Tuning a minibinder against a Bacillaceae RNA polymerase sigma factor

The target is an RNA polymerase sigma factor from Bacillaceae, or possibly one domain of it: MNSRYQVMVELYEGFLLYARNWSNEWNMSNQIGLSPSHILILELLENQSLRPSSLAACLHITTGGITGLTNKLVKDGLVDRKPLIEDRRAIGLYITSAGKAMLKKAREQKYQQMQKMFGVLTDSELIQLKQMILKLNRAD

The starting binder is: SNERREELLRMVEGKFPDPGQKLLRNIARGLVEEMIEEAGDEEIDEETFAKALELVFYFAFFFTR

Predicted structure:
């Protein structure tokens, strides 16, 4: 039938396909109009203000990338640019109440997607899969 | 080029640094590598780079927050 190696290859390819389907389902059902990058920026700003350079470092992207992402968030009223309290010459990024509301909707969509993507498994199968994933992550 | 490819792969490592995220990091890495292969041997353009970024950020949003 299948060798151990063939099963390993099939599992790896299966993980990739499943992960890609998750991303596609999010994009197809996305009623928020924000990319994952925008949503992560909102999460980072939920309980703190950050300079654009600090935000870029947190996301591991260039400052040019941050400029584009934050420009959209400011235009949409989800983030404000204001002088930092500690250094009024420096501009900080602050989430607005509209930004917090949008983040709440993104989290709701995330949980709805989890229900849809895992719904094909029984509770017993979910527990078994969880145990196998924990075992894989502990190896090393 | 190899420089843009290496940048994307380093970014995957940076977004999933926890040893307990090893499977997730490997999956994200594999998806990024598939996107690079689908673009062919040509230099990675801005559109492909942006798509890879969003894919990595999707998994960070879903599995680390």
């Amino acid at each position: 039938m299948n060798s151990r190696y063939q099963v390993m290859v099939e599992l790896y390819e299966g993980f990739l396909l499943y992960a890609r389907n998750w991303s596609n389902e999010w994009n197809m059902s996305n009623q928020i109009g924000l990319s994952p990058s925008h949503i992560l920026i909102l999460e980072l700003l939920e309980n703190q203000s950050l300079r654009p350079s600090s935000l870029a470092a947190c996301l591991h992207i260039t400052t040019g990338g941050i400029t584009g992402l934050t420009n959209k968030l400011v235009k949409d009223g989800l983030v404000d640019r204001k002088p930092l309290i500690e250094d009024r010459r420096a501009i900080g990024l602050y989430i607005t109440s509209a930004g917090k509301a949008m983040l709440k909707k993104a989290r709701e969509q995330k949980y709805q997607q989890m229900q849809k993507m895992f719904g094909v498994l029984t509770d017993s199968e979910l527990i078994q899969l969880k145990q196998m994933i924990l075992k894989l992550n502990r190896a090393d | 080029s190899n420089e843009r490819r290496e940048e994307l792969l380093r970014m995957v490592e940076g977004k999933f640094p926890d040893p307990g995220q090893k499977l997730l990091r490997n999956i994200a890495r594999g998806l990024v590598e598939e996107m690079i292969e689908e673009a062919g041997d040509e230099e990675i353009d801005e559109e492909t780079f942006a798509k890879a970024l969003e894919l990595v950020f999707y998994f960070a949003f879903f599995f680390t927050r």

All structures here, and all judgments of stronger, weaker or unchanged binding, are computed rather than measured.

Binder Leu23 rests against target Phe15 and Ile133, and binder Phe57 against target Pro36, Ser37, Leu40, Leu59 and Ile61. With Leu23 to Phe and Phe57 to His, how would this candidate fare against the starting binder?

Result: Likely far better, and it becomes the parent sequence for further mutations. Phe23 additionally reaches target Leu136. His57 loses Ile61 but hydrogen bonds to target Ser37 and the Leu59 backbone. Fuller packing, the new bonds or both could account for the gain.

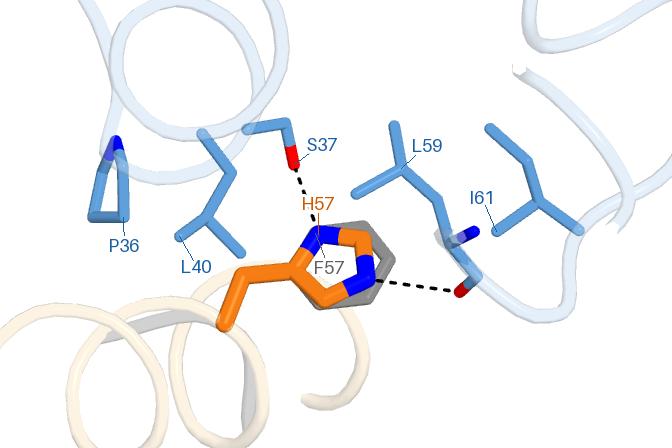
Phe57 to His, with the old side chain gray, the new one orange and target residues, including Ser37 and Leu59, blue. Throughout, dashed lines are the polar contacts of just the one model drawn; the text follows the consensus of the predictions, so the two can differ.

In the binder's second helix, Leu31 touches target Leu16 and Ala19. In its third, Tyr58 nestles among target Trp22, Ser23, Trp26 and Pro36. Do Leu31 to Glu and Tyr58 to Arg reduce affinity?

Result: Yes, predicted affinity drops sharply. The candidate cannot be placed reliably on the target, perhaps because both mutations put charge against largely nonpolar surfaces.

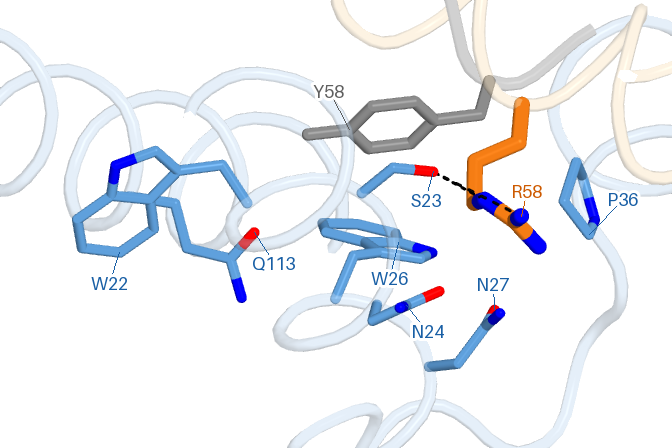
Tyr58 to Arg, near target Trp22, Trp26 and Pro36.

Binder Glu38 grazes target Arg20, while binder Phe62 meets target Trp26, Lys110, Gln113 and Met114. Would Glu38 to Asp and Phe62 to Met give a firmer hold?

Result: Yes, a firmer hold is predicted, and both mutations join the parent sequence. Asp38 makes no lasting contact. Met62 keeps those four neighbors and adds target Met117, though its backbone bond to Lys110 disappears. Its flexible chain may fit better than a rigid ring.

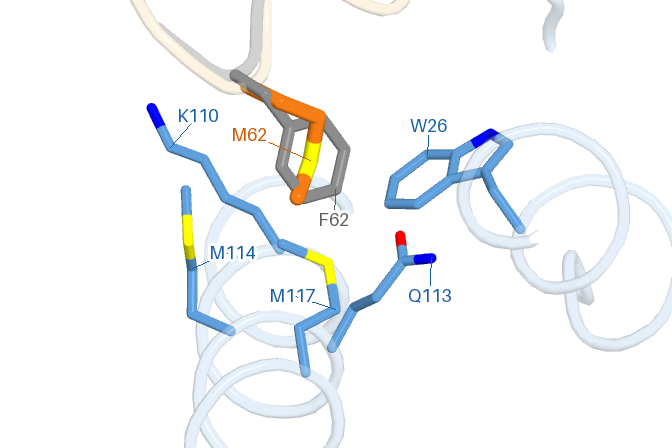
Phe62 to Met, near target Trp26, Met114 and Met117.

Binder Leu31 lies against target Leu16, Ala19 and Arg20, and binder Glu54 hydrogen bonds to target Ser35 and Ser37. True or false: Leu31 to Gln with Glu54 to Arg strengthens binding.

Result: False; modelled binding is much weaker. Gln31 bonds to the target's Leu16 backbone but packs only against Arg20. Arg54 touches Ser35 without any of the former hydrogen bonds, probably because its side chain cannot accept them as a carboxylate does.

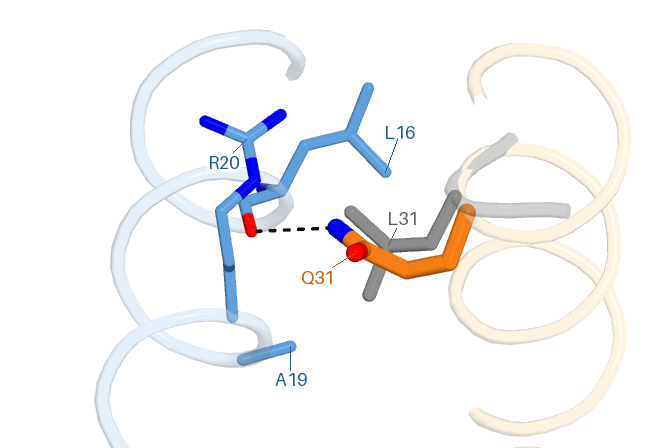
Leu31 to Gln, beside target Leu16, Ala19 and Arg20.

Binder Glu54 and His57, one helical turn apart, both hydrogen bond to target Ser37. Does a candidate with Glu54 to Asn and His57 to Tyr retain less affinity than the parent sequence?

Result: Yes, it is expected to retain far less. Asn54 bonds to Ser37's side chain but misses its backbone and Ser35. Tyr57 keeps the bond to target Leu59 but loses Ser37 as a bonding partner. The thinner network around these serines is a plausible cause.

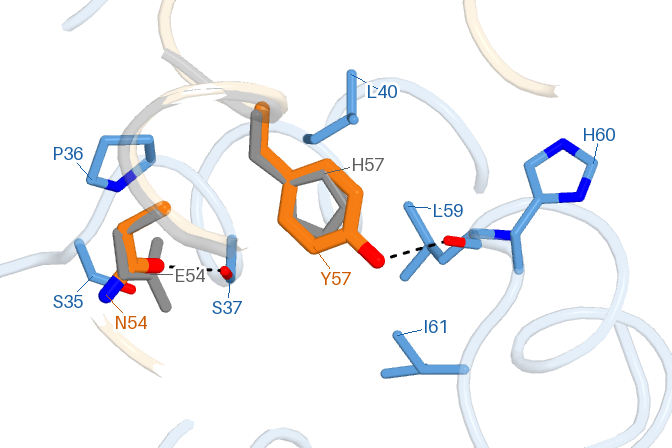
Glu54 to Asn and His57 to Tyr, near target Ser35, Ser37 and Leu59.

Binder Leu55 only brushes target Ser23, whereas binder His57 bonds to target Ser37 and Leu59. Do Leu55 to Met and His57 to Thr hurt binding?

Result: Yes, predicted binding suffers. Met55 stays peripheral. Thr57 loses both hydrogen bonds and the packing against Leu59, suggesting it is too short to span this site.

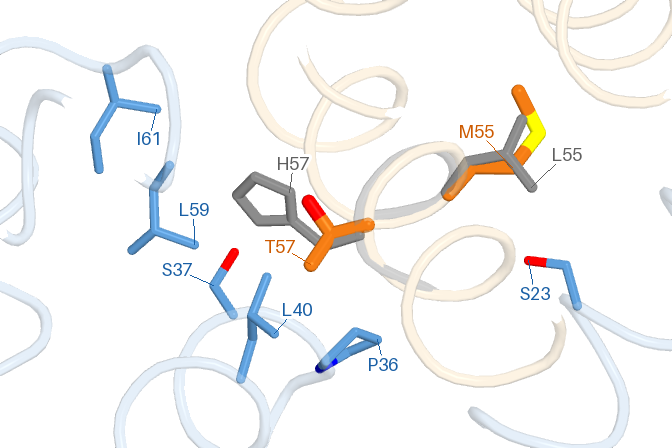
Leu55 to Met and His57 to Thr, near target Ser23, Ser37 and Leu59.

Binder Phe23 sits among target Phe15, Ile133 and Leu136, with binder Leu55 at the fringe by target Ser23. How would Phe23 to Tyr and Leu55 to Thr fare against the parent sequence?

Result: Likely worse. Thr55 remains marginal, while Tyr23 loses Phe15 and Leu136, and binder Ile27 parts from target Leu16. The added hydroxyl may be unwelcome in this greasy patch.

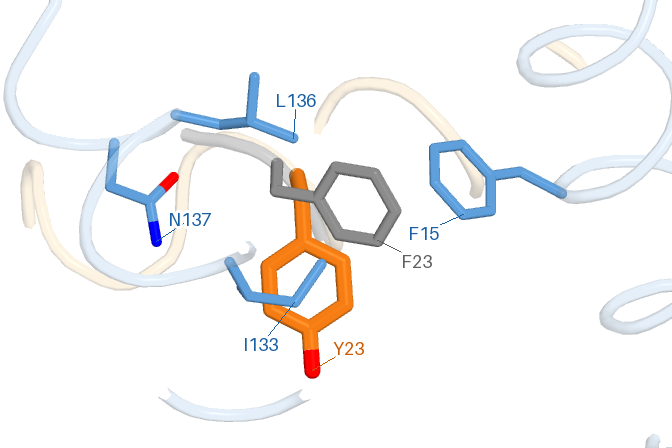
Phe23 to Tyr, beside target Phe15, Ile133 and Leu136.

Binder Gln21, in a loop, skims target Asn137, and binder Thr64, ending the third helix, skims target Lys110. Do Gln21 to Thr and Thr64 to Trp reduce affinity?

Result: Yes, computed affinity decreases. Thr21 still hardly meets Asn137, and Trp64 finds no stable partner. The contacts do not explain the loss.

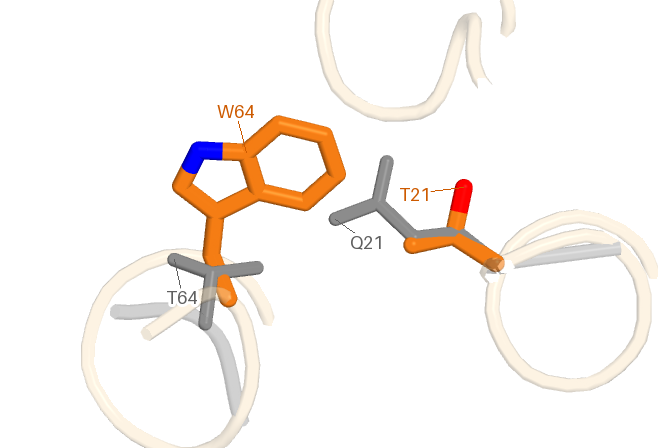
Gln21 to Thr and Thr64 to Trp, with no target residue close enough to draw.

Binder Leu31 covers target Leu16, Ala19 and Arg20, and binder Glu54 links target Ser35 and Ser37. Would Leu31 to Arg and Glu54 to Leu tighten the grip?

Result: No, the predicted grip is far looser, and no trustworthy bound arrangement emerges. Arg31 would presumably bring positive charge beside target Arg20, and the Leu54 side chain cannot hydrogen bond.

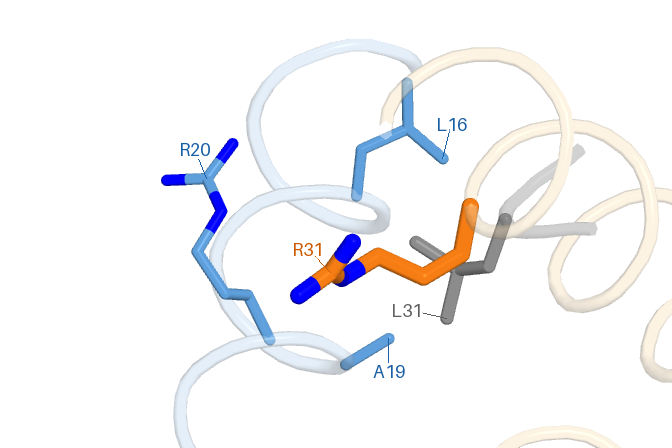
Leu31 to Arg, beside target Leu16, Ala19 and Arg20.

Glu7, in the binder's first helix, scarcely reaches target Thr62. Binder Met62 contacts target Trp26, Lys110, Gln113, Met114 and Met117. True or false: Glu7 to Trp with Met62 to Asn strengthens binding.

Result: False; binding is predicted to weaken greatly. Trp7 gains packing on target His60, Ile61 and Thr62 and bonds to the His60 backbone, but Asn62 makes only faint contacts. A short, polar residue probably leaves that pocket underfilled.

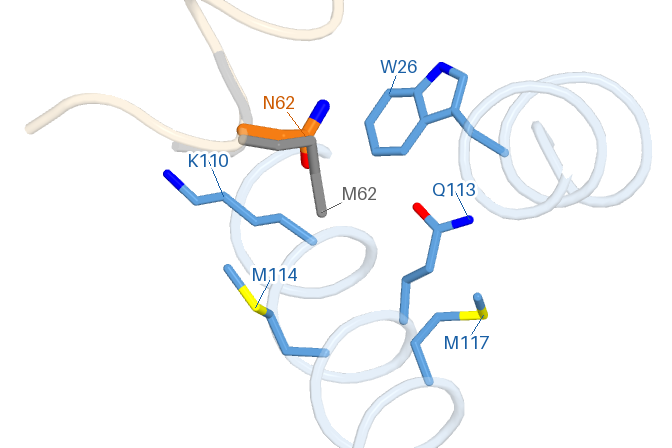
Met62 to Asn, near target Trp26, Met114 and Met117.

Binder loop residue Pro19 lightly touches target Asn137, while binder Glu54 bonds to target Ser35 and Ser37. Does the candidate with Pro19 to Asn and Glu54 to Thr retain less affinity?

Result: Yes, it is computed to retain less. Asn19 stays at the margin, and Thr54 trades the serine bonds for contact with target Pro36. Glutamate's reach and charge both seem useful here.

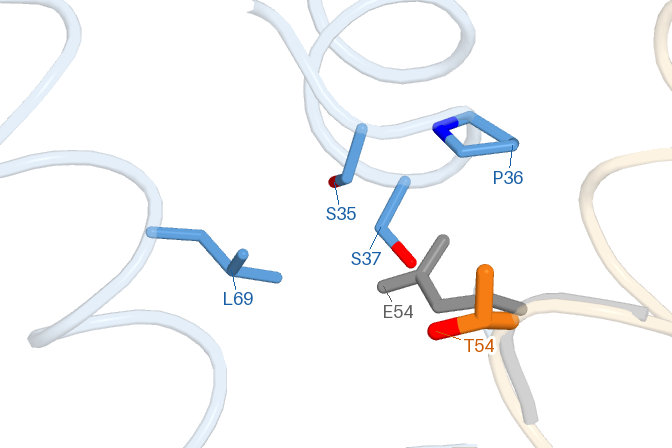
Glu54 to Thr, near target Ser35, Pro36 and Ser37.

Binder Leu31 meets target Leu16, Ala19 and Arg20, and binder Met62 fills the pocket by target Met114. Do Leu31 to Phe and Met62 to Leu hurt binding?

Result: Yes, modelled binding suffers badly. Phe31 keeps the same partners. Leu62 gains target Trp22 but loses Trp26, Gln113 and Met117. Shape apparently matters beyond hydrophobicity, whether the trouble is leucine's branching or phenylalanine's bulk.

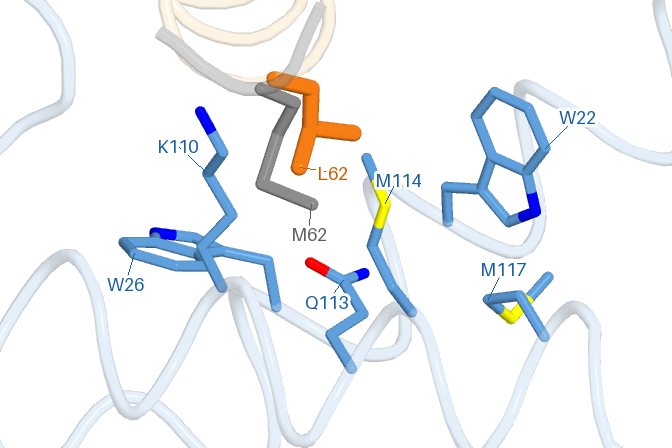
Met62 to Leu, near target Trp22, Trp26 and Met114.

Binder Phe23 contacts target Phe15, Ile133 and Leu136, and binder Ala60 just reaches target Leu40. With Phe23 to Trp and Ala60 to Gly, how would the candidate compare with the parent sequence?

Result: Likely far worse. Trp23 loses Phe15 and Leu136, and binder Gly14 and Lys15 lose contacts around target His60. Tryptophan may be too large, and glycine may loosen the third helix.

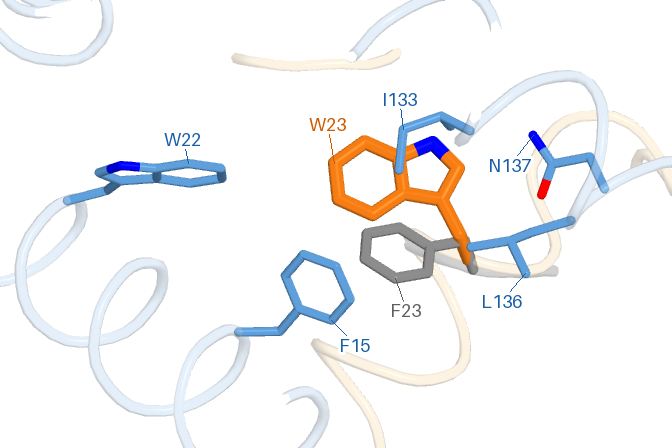
Phe23 to Trp, near target Phe15, Ile133 and Asn137.

Binder Lys15 touches target His60 and bonds to the Cys58 backbone. Binder Phe61 lies among target Trp26, Ile39, Leu40, Glu43, Ala106 and Lys110. Do Lys15 to Gln and Phe61 to Trp reduce affinity?

Result: No, predicted affinity rises, and this candidate becomes the parent sequence. Gln15 bonds to the backbones of target Cys58 and Leu59. Trp61 keeps phenylalanine's neighbors and adds a hydrogen bond to Glu43, which its ring NH allows. Either gain may help, although binder Met62 loses touch with target Trp26.

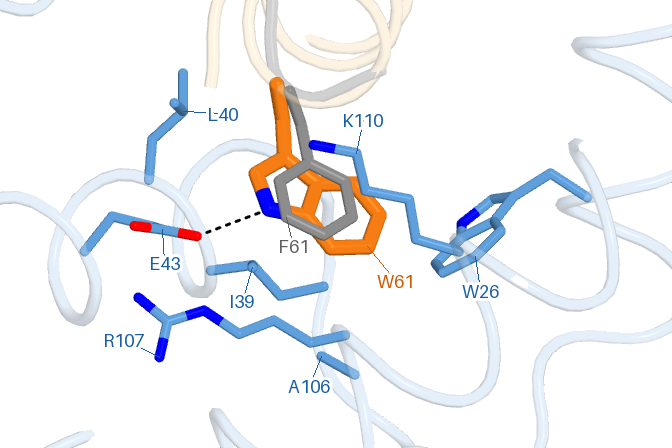
Phe61 to Trp, near target Trp26, Glu43 and Lys110.

Binder Asp38 has no steady partner. Binder Tyr58 sits against target Trp22, Ser23, Trp26 and Pro36, bonding to Gln113 and the Trp22 backbone. Would Asp38 to Glu and Tyr58 to Phe hold the target more firmly?

Result: No, the predicted hold is about the same, so the parent sequence stays. Glu38 forms a salt bridge with target Arg20, and Phe58 keeps the packing without the hydrogen bonds. The ring may matter more than its hydroxyl, or the changes may offset each other.

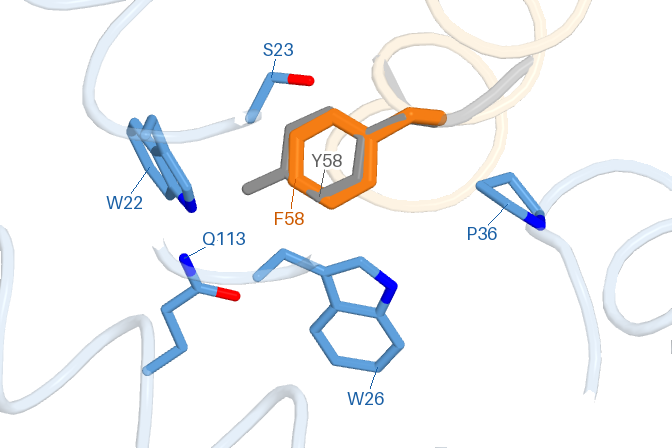
Tyr58 to Phe, near target Trp22, Trp26 and Gln113.

Binder Glu34 forms a salt bridge with target Arg20, while binder Asp38 remains unengaged. True or false: Glu34 to Arg with Asp38 to Glu strengthens binding.

Result: False; computed binding is essentially unchanged, and neither mutation is kept. Arg34 pairs with target Glu13 while Glu38 takes over Arg20. Such charge pairs may add little because water competes for them.

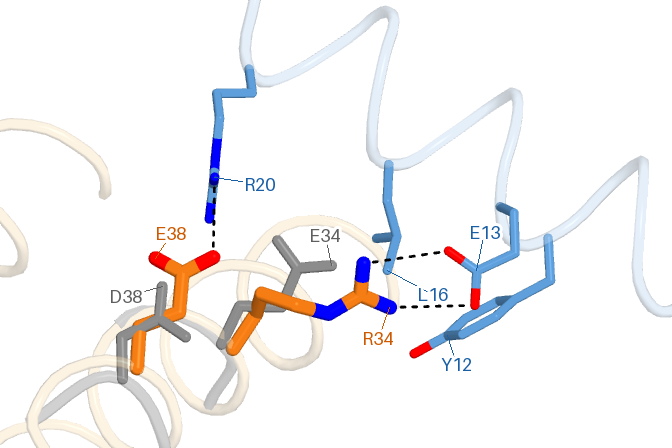
Glu34 to Arg and Asp38 to Glu, near target Glu13 and Arg20.

The best design carries Lys15 to Gln, Leu23 to Phe, Glu38 to Asp, Phe57 to His, Phe61 to Trp and Phe62 to Met. It is predicted to bind far better than the start, with a confidently modelled interface: SNERREELLRMVEGQFPDPGQKFLRNIARGLVEEMIEDAGDEEIDEETFAKALELVHYFAWMFTR

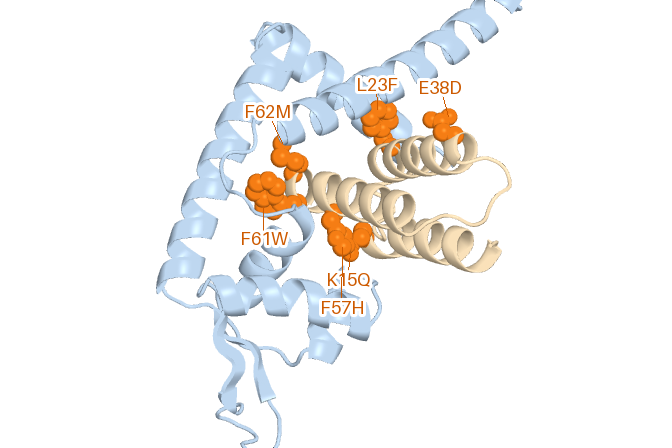
The final complex, with the target pale blue, the binder pale orange and side chains that differ from the start as orange spheres.

Against this target, the predictions favor closely fitted nonpolar side chains on the binder: Phe23 against target Phe15 and Leu136, Leu31 against Leu16 and Ala19, an aromatic ring at 58 beside Trp22 and Trp26, and flexible Met62 by Met114. They also favor hydrogen bonds from binder Glu54 and His57 around target Ser37, from Trp61 to target Glu43, and from Gln15 to the target backbone. Since mutations come in pairs, each individual preference is an inference.

The predictions disfavor candidates with Tyr or Trp at binder position 23, polar or bulkier residues at 31, replacements for Glu54, Thr or Tyr at 57, Arg at 58, or Asn or Leu at 62. Extra salt bridges near target Arg20 bring no evident predicted benefit.